The target is a DUF2087 domain-containing protein from Chitinophaga, or possibly one domain of it.

Target sequence: MSAVVLQKLQKEFENRLQKAIAYYSILSAFNSLNLQTREIEVLAFAATRGTITPASARREFVRIFDSSLATLENVKCRLIKKGLLQKHGEMYRVNPSIAPDFSGGVIMQINLSSLT

The starting design is a 94-residue minibinder: SEEVEELLNLNPDLKLIDFYEEYDEEDDSVLEAYIVEAYGHTIIVFVEYSKDGITAWMAIDDDDPFEPKPFSSEEEMLEWLKEELPKLVEKIQQ

Predicted starting complex, target first:
């Protein structure tokens, strides 16, 4: 009988935004995306708010993260180039493949295995 | 705009490799991003058209963007791009 090491990690977050920030931090590390702090913040905000296109959303981001519109737009462009933001109609949204519903619980299953 | 695209295509040191456009219905504004390659570096040229005027700025690779500049007309913004892009390219070559 082979033993499988199973470690359960559990954390509670104050709100959806903080949960999403944690999610994208883990995703970035696991997939070696090397996302910068601002990139993770934009992804998390866009995923929890639904989009980052409207002026009200952009101003809210700038206020919450103490950023600037110029920085925000540059980060959006980098995320579009990486395929993490995608144009859906007239708006940019987080790629659906990495956009779980943060209003509920999120469970990530991470399997570490050898190819050999 | 087509005028910005034409200006970028006229510079032999620059290669326009992509373009993104985003419309904001709330503010009735358009943000354009031109992805340009020069000497192994990526330059992004941003142009925002709004009811308050035109704002443009640039960024190189993954660095923080330069300060946004306001313009009262597209002609004024285009003249600024003509002057500043060659300077930026010259610095990149070093």
């Amino acid at each position: 009988m082979s033993a499988v090491v199973l470690q359960k990690l559990q954390k509670e977050f104050e709100n959806r935004l903080q949960k999403a920030i944690a999610y994208y931090s883990i995703l970035s590390a696991f997939n070696s995306l090397n996302l910068q702090t601002r990139e993770i913040e934009v992804l998390a905000f866009a995923a929890t708010r639904g989009t980052i296109t409207p002026a009200s959303a952009r101003r809210e981001f700038v206020r919450i993260f103490d950023s600037s519109l110029a920085t925000l737009e540059n980060v959006k462009c980098r995320l579009i180039k990486k395929g993490l933001l995608q144009k859906h109609g007239e708006m940019y949204r987080v790629n659906p493949s990495i956009a779980p519903d943060f209003s509920g619980g999120v469970i990530m299953q991470i399997n570490l295995s050898s190819l050999t | 705009s087509e005028e910005v695209e034409e200006l970028l295509n006229l510079n032999p040191d620059l290669k326009l490799i992509d373009f993104y456009e985003e419309y904001d219905e709330e503010d009735d504004s358009v943000l354009e991003a031109y992805i340009v390659e020069a000497y192994g570096h990526t330059i992004i040229v941003f142009v925002e058209y709004s009811k308050d005027g035109i704002t443009a700025w640039m960024a190189i690779d993954d660095d923080d963007p330069f300060e946004p500049k306001p313009f009262s007309s597209e002609e004024e913004m285009l003249e600024w791009l003509k002057e500043e892009l060659p300077k930026l390219v010259e610095k990149i070559q070093q």

The site includes a helical face on the target from Ala70 to Lys81, a loop and helix from Thr53 to Arg58, and a strand region bearing Lys87 and Tyr92. All structures and binding outcomes here are computed, not measured. Each mutant is built on the best design so far and compared with it.

Problem: How does asparagine in place of binder Pro65 affect the bound state?

Solution: It is predicted to be greatly destabilised. This loop proline rests against target Ala70, Thr71 and Asn74, and the mutant has no reliable bound arrangement. The ring probably supplies both a nonpolar surface and loop stiffness.

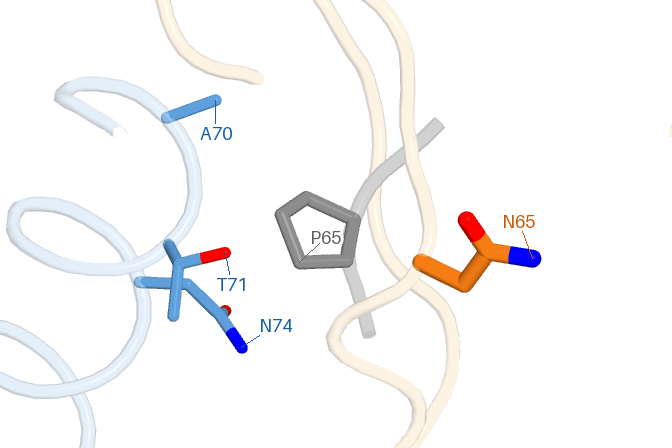
Asparagine in place of Pro65, overlaid on the earlier pose by target Ala70, Thr71 and Asn74, with the old side chain gray, the new orange and target residues blue. Each close-up shows one of several predicted models, with close polar atoms joined by dashes; the description keeps to bonds found in a majority of the models.

Problem: Is affinity gained or lost with phenylalanine in place of Tyr20, threonine in place of Asp27 and valine in place of Ala59?

Solution: Much predicted affinity is lost. Originally, Tyr20 lies against target Cys77 and Ile80, Asp27 pairs with target Arg59, and Ala59 grazes target Asn74. The mutant cannot be placed with confidence, and no single substitution can be blamed.

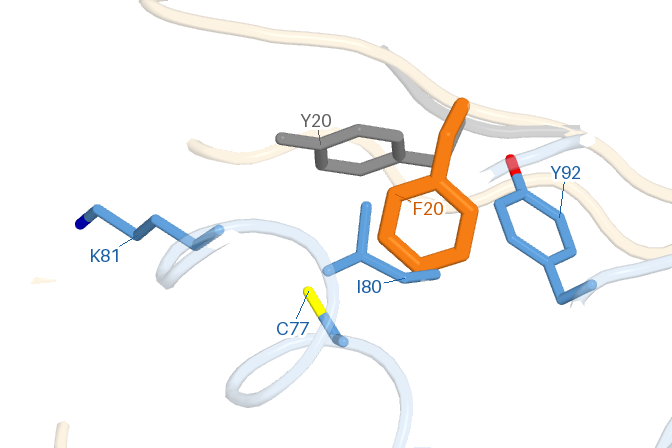
Phenylalanine in place of Tyr20, with target Cys77, Ile80, Lys81 and Tyr92.

Problem: Is proline in place of Phe66 likely to strengthen binding?

Solution: Yes, by prediction, and it is kept. Phe66 has no stable target contact, and proline only brushes target Ala70. Elsewhere, binder Tyr23 and Glu26 settle against target Glu90 and Pro54, while Asp27 loses its salt bridge. The benefit may be indirect, through a stiffer loop.

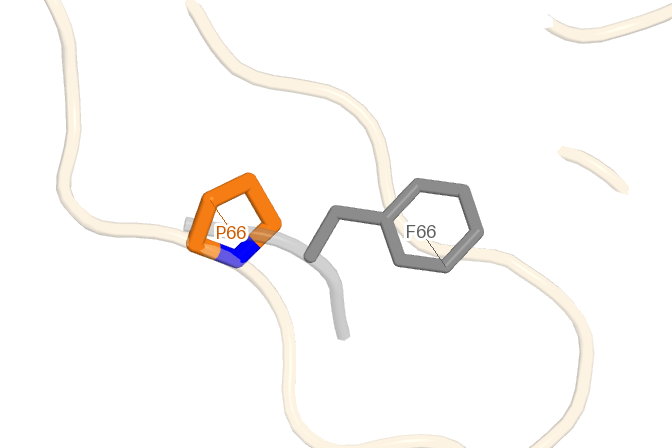
Proline in place of Phe66, with no target residue near enough to draw.

Problem: Does isoleucine in place of Tyr20 enhance affinity, reduce it or leave it alone?

Solution: It reduces predicted affinity. Isoleucine still meets target Cys77 and Ile80, but binder Glu21 loses its backbone hydrogen bond to target Lys87, and Tyr23 leaves target Glu90. Tyrosine's shape may help seat the whole strand.

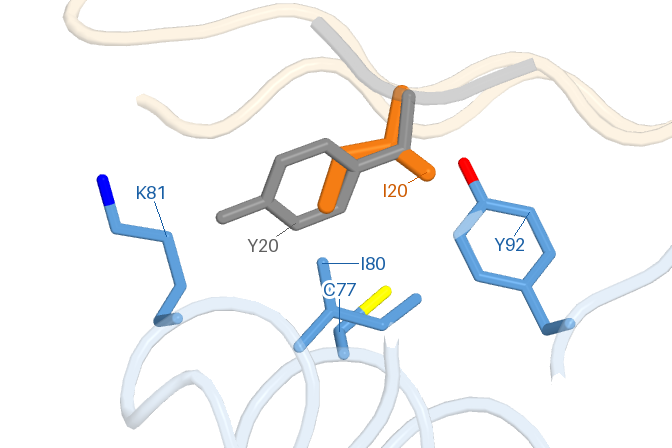
Isoleucine in place of Tyr20, with target Cys77, Ile80, Lys81 and Tyr92.

Problem: Is the binder stickier with leucine in place of Glu22, aspartate in place of Leu31 and glutamine in place of Asp64?

Solution: No, it is expected to be far less sticky, and no convincing complex emerges. Glu22 normally hydrogen-bonds to target Thr53 and pairs with target Lys76, which leucine cannot do. Leu31 lies against target Glu73, which could repel an aspartate, while Asp64 only skims target Thr71. These effects cannot be separated.

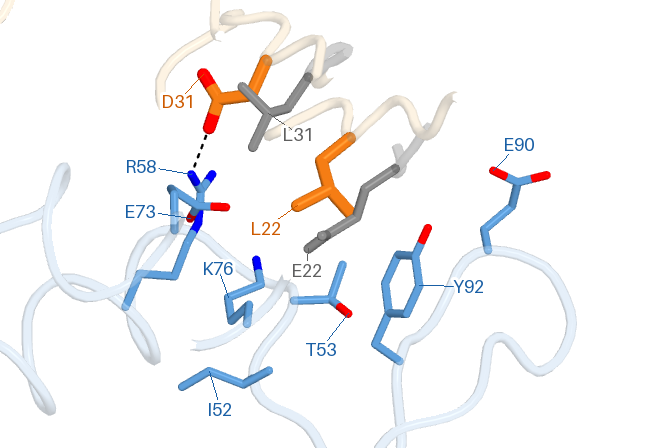
Leucine in place of Glu22 and aspartate in place of Leu31, with target residues including Thr53, Arg58, Glu73 and Lys76.

Problem: With asparagine in place of Pro65, now beside Pro66, is binding tightened or loosened?

Solution: Greatly loosened, by the look of the model. Pro65 here covers target Ala70 and Thr71, and replacing it again leaves no dependable pose. The neighbouring proline apparently cannot stand in for it.

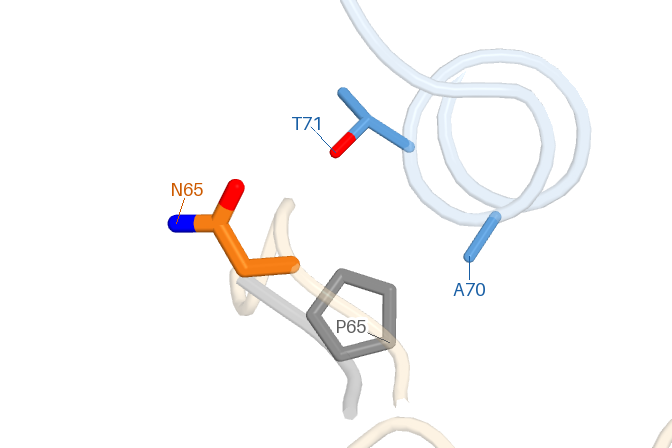
Asparagine in place of Pro65, overlaid on the earlier pose by target Ala70 and Thr71.

Problem: What happens to the bound state with aspartate in place of Glu21, arginine in place of Leu31 and phenylalanine in place of Trp57?

Solution: It is predicted to be stabilised, and all three are kept. Asp21 retains the backbone hydrogen bond to target Lys87, and adds another to target Tyr92 and a salt bridge with Lys87. Position 31 trades packing on target Glu73 for a hydrogen bond to the backbone of target Thr53, despite nearby positive charges on target Arg58 and Lys76. Phe57 covers target Ala70 and Glu73 as tryptophan does.

Elsewhere, binder Asp63 gains a backbone hydrogen bond to target Asn74, while Asp24 loses its salt bridge with target Arg58 and Phe46 loses some packing. The new polar bonds may explain the gain, but the credit belongs to the set.

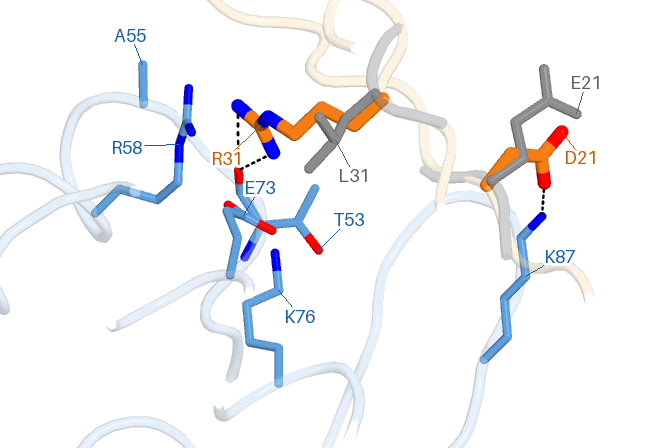
Arginine in place of Leu31 and aspartate in place of Glu21, with target residues including Thr53, Arg58, Lys76 and Lys87.

Problem: Does valine in place of Phe19 gain or lose affinity?

Solution: Neither, by prediction, so Phe19 stays. Neither side chain on this strand holds a lasting target contact. Binder Asp24 newly touches target Thr53, without evident benefit.

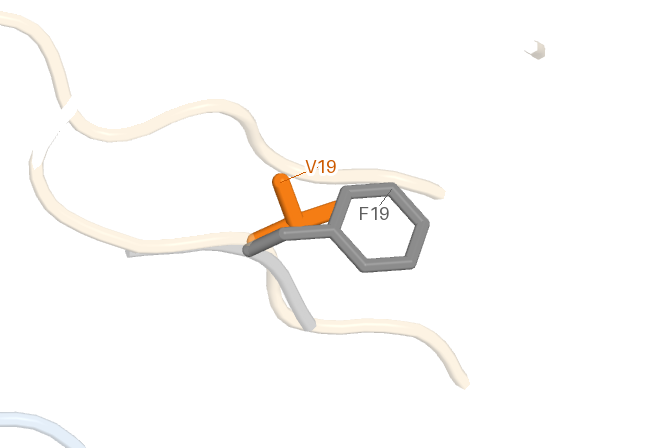
Valine in place of Phe19, with no target residue in drawing range.

Problem: Is binding likely to strengthen with phenylalanine in place of Asp24, tyrosine in place of Asp27 and asparagine in place of Arg31?

Solution: No, predicted binding is far weaker, with no trustworthy pose. Asp24 and Arg31 normally hydrogen-bond to the target backbone at Ala55 and Thr53 respectively, while Asp27 scarcely reaches Ala55. Phenylalanine's side chain cannot make such a bond and asparagine may be too short, though neither is tested alone.

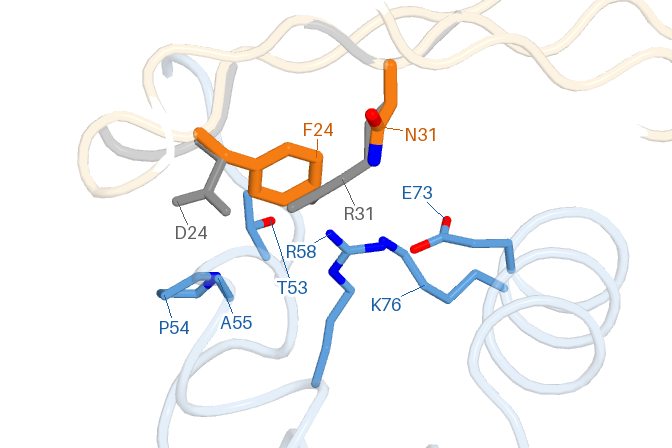
Phenylalanine in place of Asp24 and asparagine in place of Arg31, overlaid on the earlier pose near target Thr53, Pro54, Ala55 and Arg58.

Problem: How would you categorise tryptophan in place of Tyr20?

Solution: Affinity-reducing, as modelled. The larger ring still meets target Cys77 and Ile80 and also reaches Lys81, so the contacts do not explain the decline. With isoleucine also faring worse, the site seems to prefer tyrosine's particular shape.

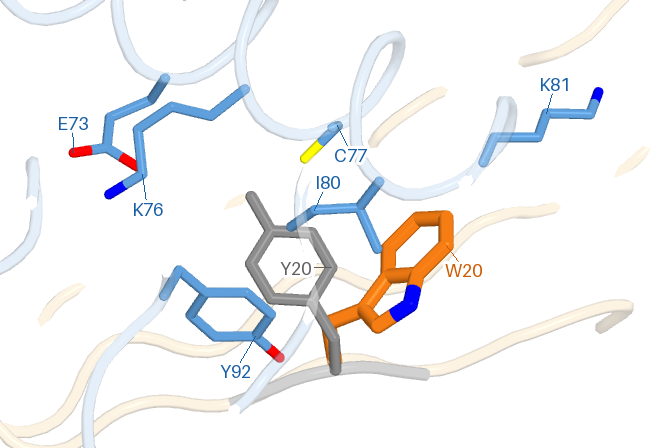
Tryptophan in place of Tyr20, with target residues including Cys77, Ile80 and Lys81.

Problem: Is asparagine in place of Asp63 likely to make the binder stickier?

Solution: No, predicted binding is about unchanged, and Asp63 stays. Both residues hydrogen-bond to target Asn74 through their own backbone, which probably makes the side chain's charge unimportant.

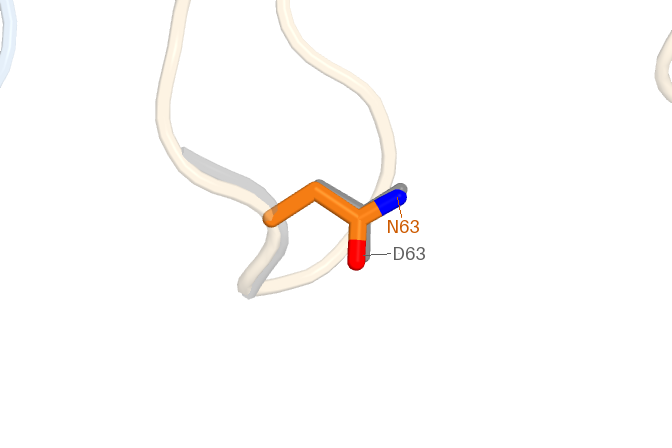
Asparagine in place of Asp63, with no target residue close enough to appear.

Problem: Does glutamate in place of Ala33 tighten or loosen binding?

Solution: It loosens predicted binding greatly. The small alanine on this strand just grazes target Cys77. Glutamate presses against it but brings a negative charge close to target Glu73, and binder Asp62 loses a hydrogen bond to target Gln36. Charge repulsion is a plausible cause.

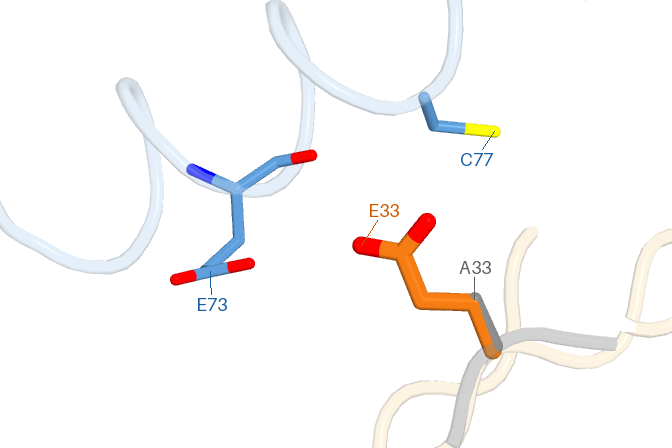
Glutamate in place of Ala33, with target Glu73 and Cys77.

Problem: What is the impact of proline in place of Lys51 on the bound state?

Solution: The modelled bound state is essentially unaltered, and Lys51 stays. This loop position makes no persistent target contact with either residue, so stiffening it seems to offer little.

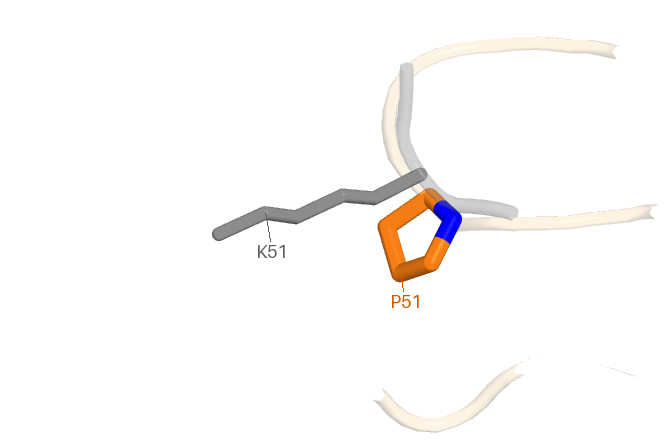
Proline in place of Lys51, with no target residue near enough to show.

Problem: Could you tell me whether leucine in place of Asp61 loses or gains affinity?

Solution: It gains predicted affinity and is kept. Asp61 hardly reaches target Asn74 and Arg78, whereas Leu61 hydrogen-bonds to both through its backbone and lies against Arg78. Binder Ile44 also gains contact with Asn74, while Asp62 gives up its contacts with Gln36 and Arg78, salt bridge included. Leucine probably suits the nonpolar stem of the arginine.

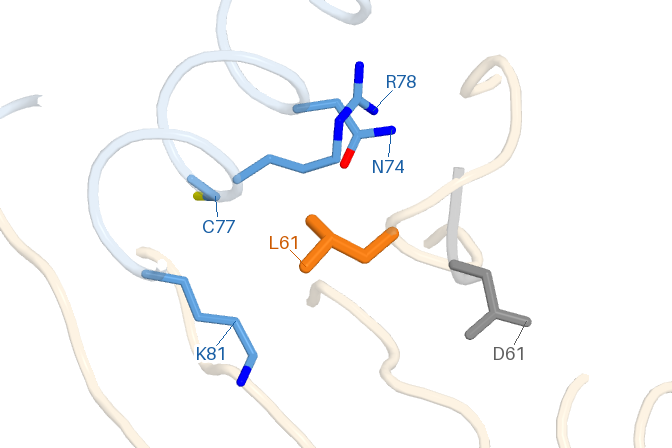
Leucine in place of Asp61, with target Asn74, Cys77, Arg78 and Lys81.

Problem: Is histidine in place of Phe46 likely to strengthen binding?

Solution: No, it is predicted to be roughly neutral, so Phe46 stays. Histidine keeps the contact with target Glu73 and hydrogen-bonds to target Asn74. Binder Arg31 gains a salt bridge with Glu73, and Ile60 a backbone hydrogen bond to Asn74. However, binder Ile44 and Phe57 lose packing on that helix, which may cancel the polar gains.

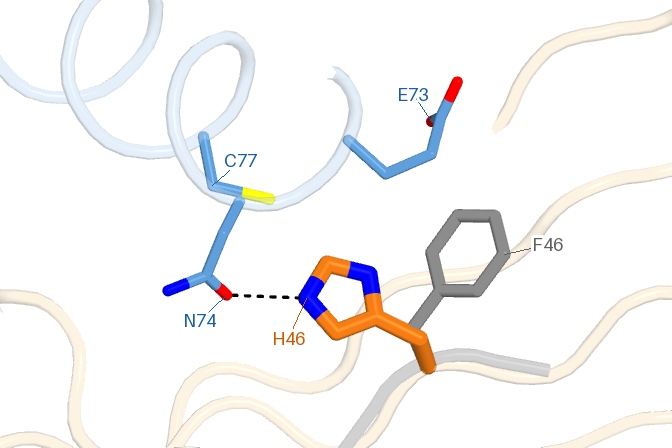
Histidine in place of Phe46, with target Glu73, Asn74 and Cys77.

Problem: How would you classify isoleucine in place of Ala38, threonine in place of Ile44 and asparagine in place of Asp64, taken together?

Solution: Strongly affinity-reducing by prediction, with no credible bound pose. Of the original residues, only Ile44 steadily touches the target, at Asn74 and Cys77. Making it smaller and more polar is a reasonable suspect, but the other substitutions could disturb the binder's fold.

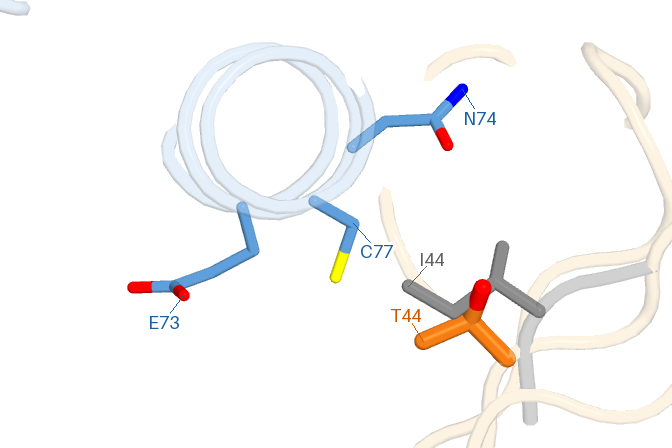
Threonine in place of Ile44, overlaid on the earlier pose by target Glu73, Asn74 and Cys77.

The best design overall carries Asp21, Arg31, Phe57, Leu61 and Pro66. It is predicted to bind far better than the start, with a confidently modelled interface.

Final sequence: SEEVEELLNLNPDLKLIDFYDEYDEEDDSVREAYIVEAYGHTIIVFVEYSKDGITAFMAILDDDPPEPKPFSSEEEMLEWLKEELPKLVEKIQQ

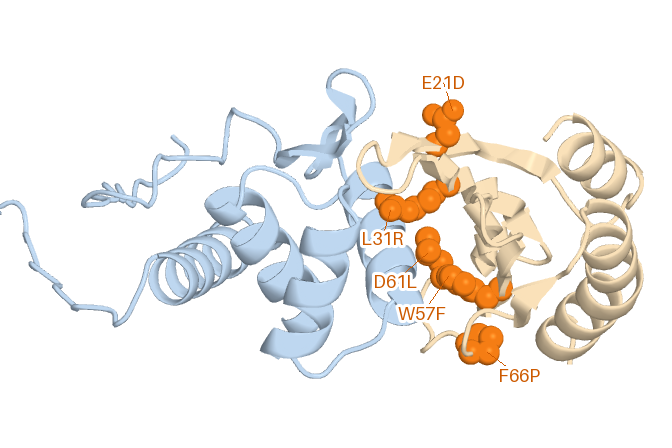
The final complex, with the target pale blue, the binder pale orange and side chains differing from the start as orange spheres.

The predictions favor nonpolar and aromatic side chains along the target's helical face. Binder Tyr20 covers target Cys77 and Ile80, Ile44 meets Asn74 and Cys77, Phe46 and Phe57 meet Glu73, and Leu61 lies against Arg78. Pro65 sits over target Ala70 and Thr71, with a second proline favored beside it.

The rest of the site appears to want polar partners. Binder Asp21 and Glu22 pair with target Lys87 and Lys76, while Asp24 and Arg31 bond to the target backbone at Ala55 and Thr53. These are judged only in combined substitutions, so their individual importance is less certain.

The predictions disfavor asparagine at binder position 65, isoleucine or tryptophan at 20, and glutamate at 33, close to target Glu73. The substitutions tried at binder positions 19, 46, 51 and 63 make little computed difference.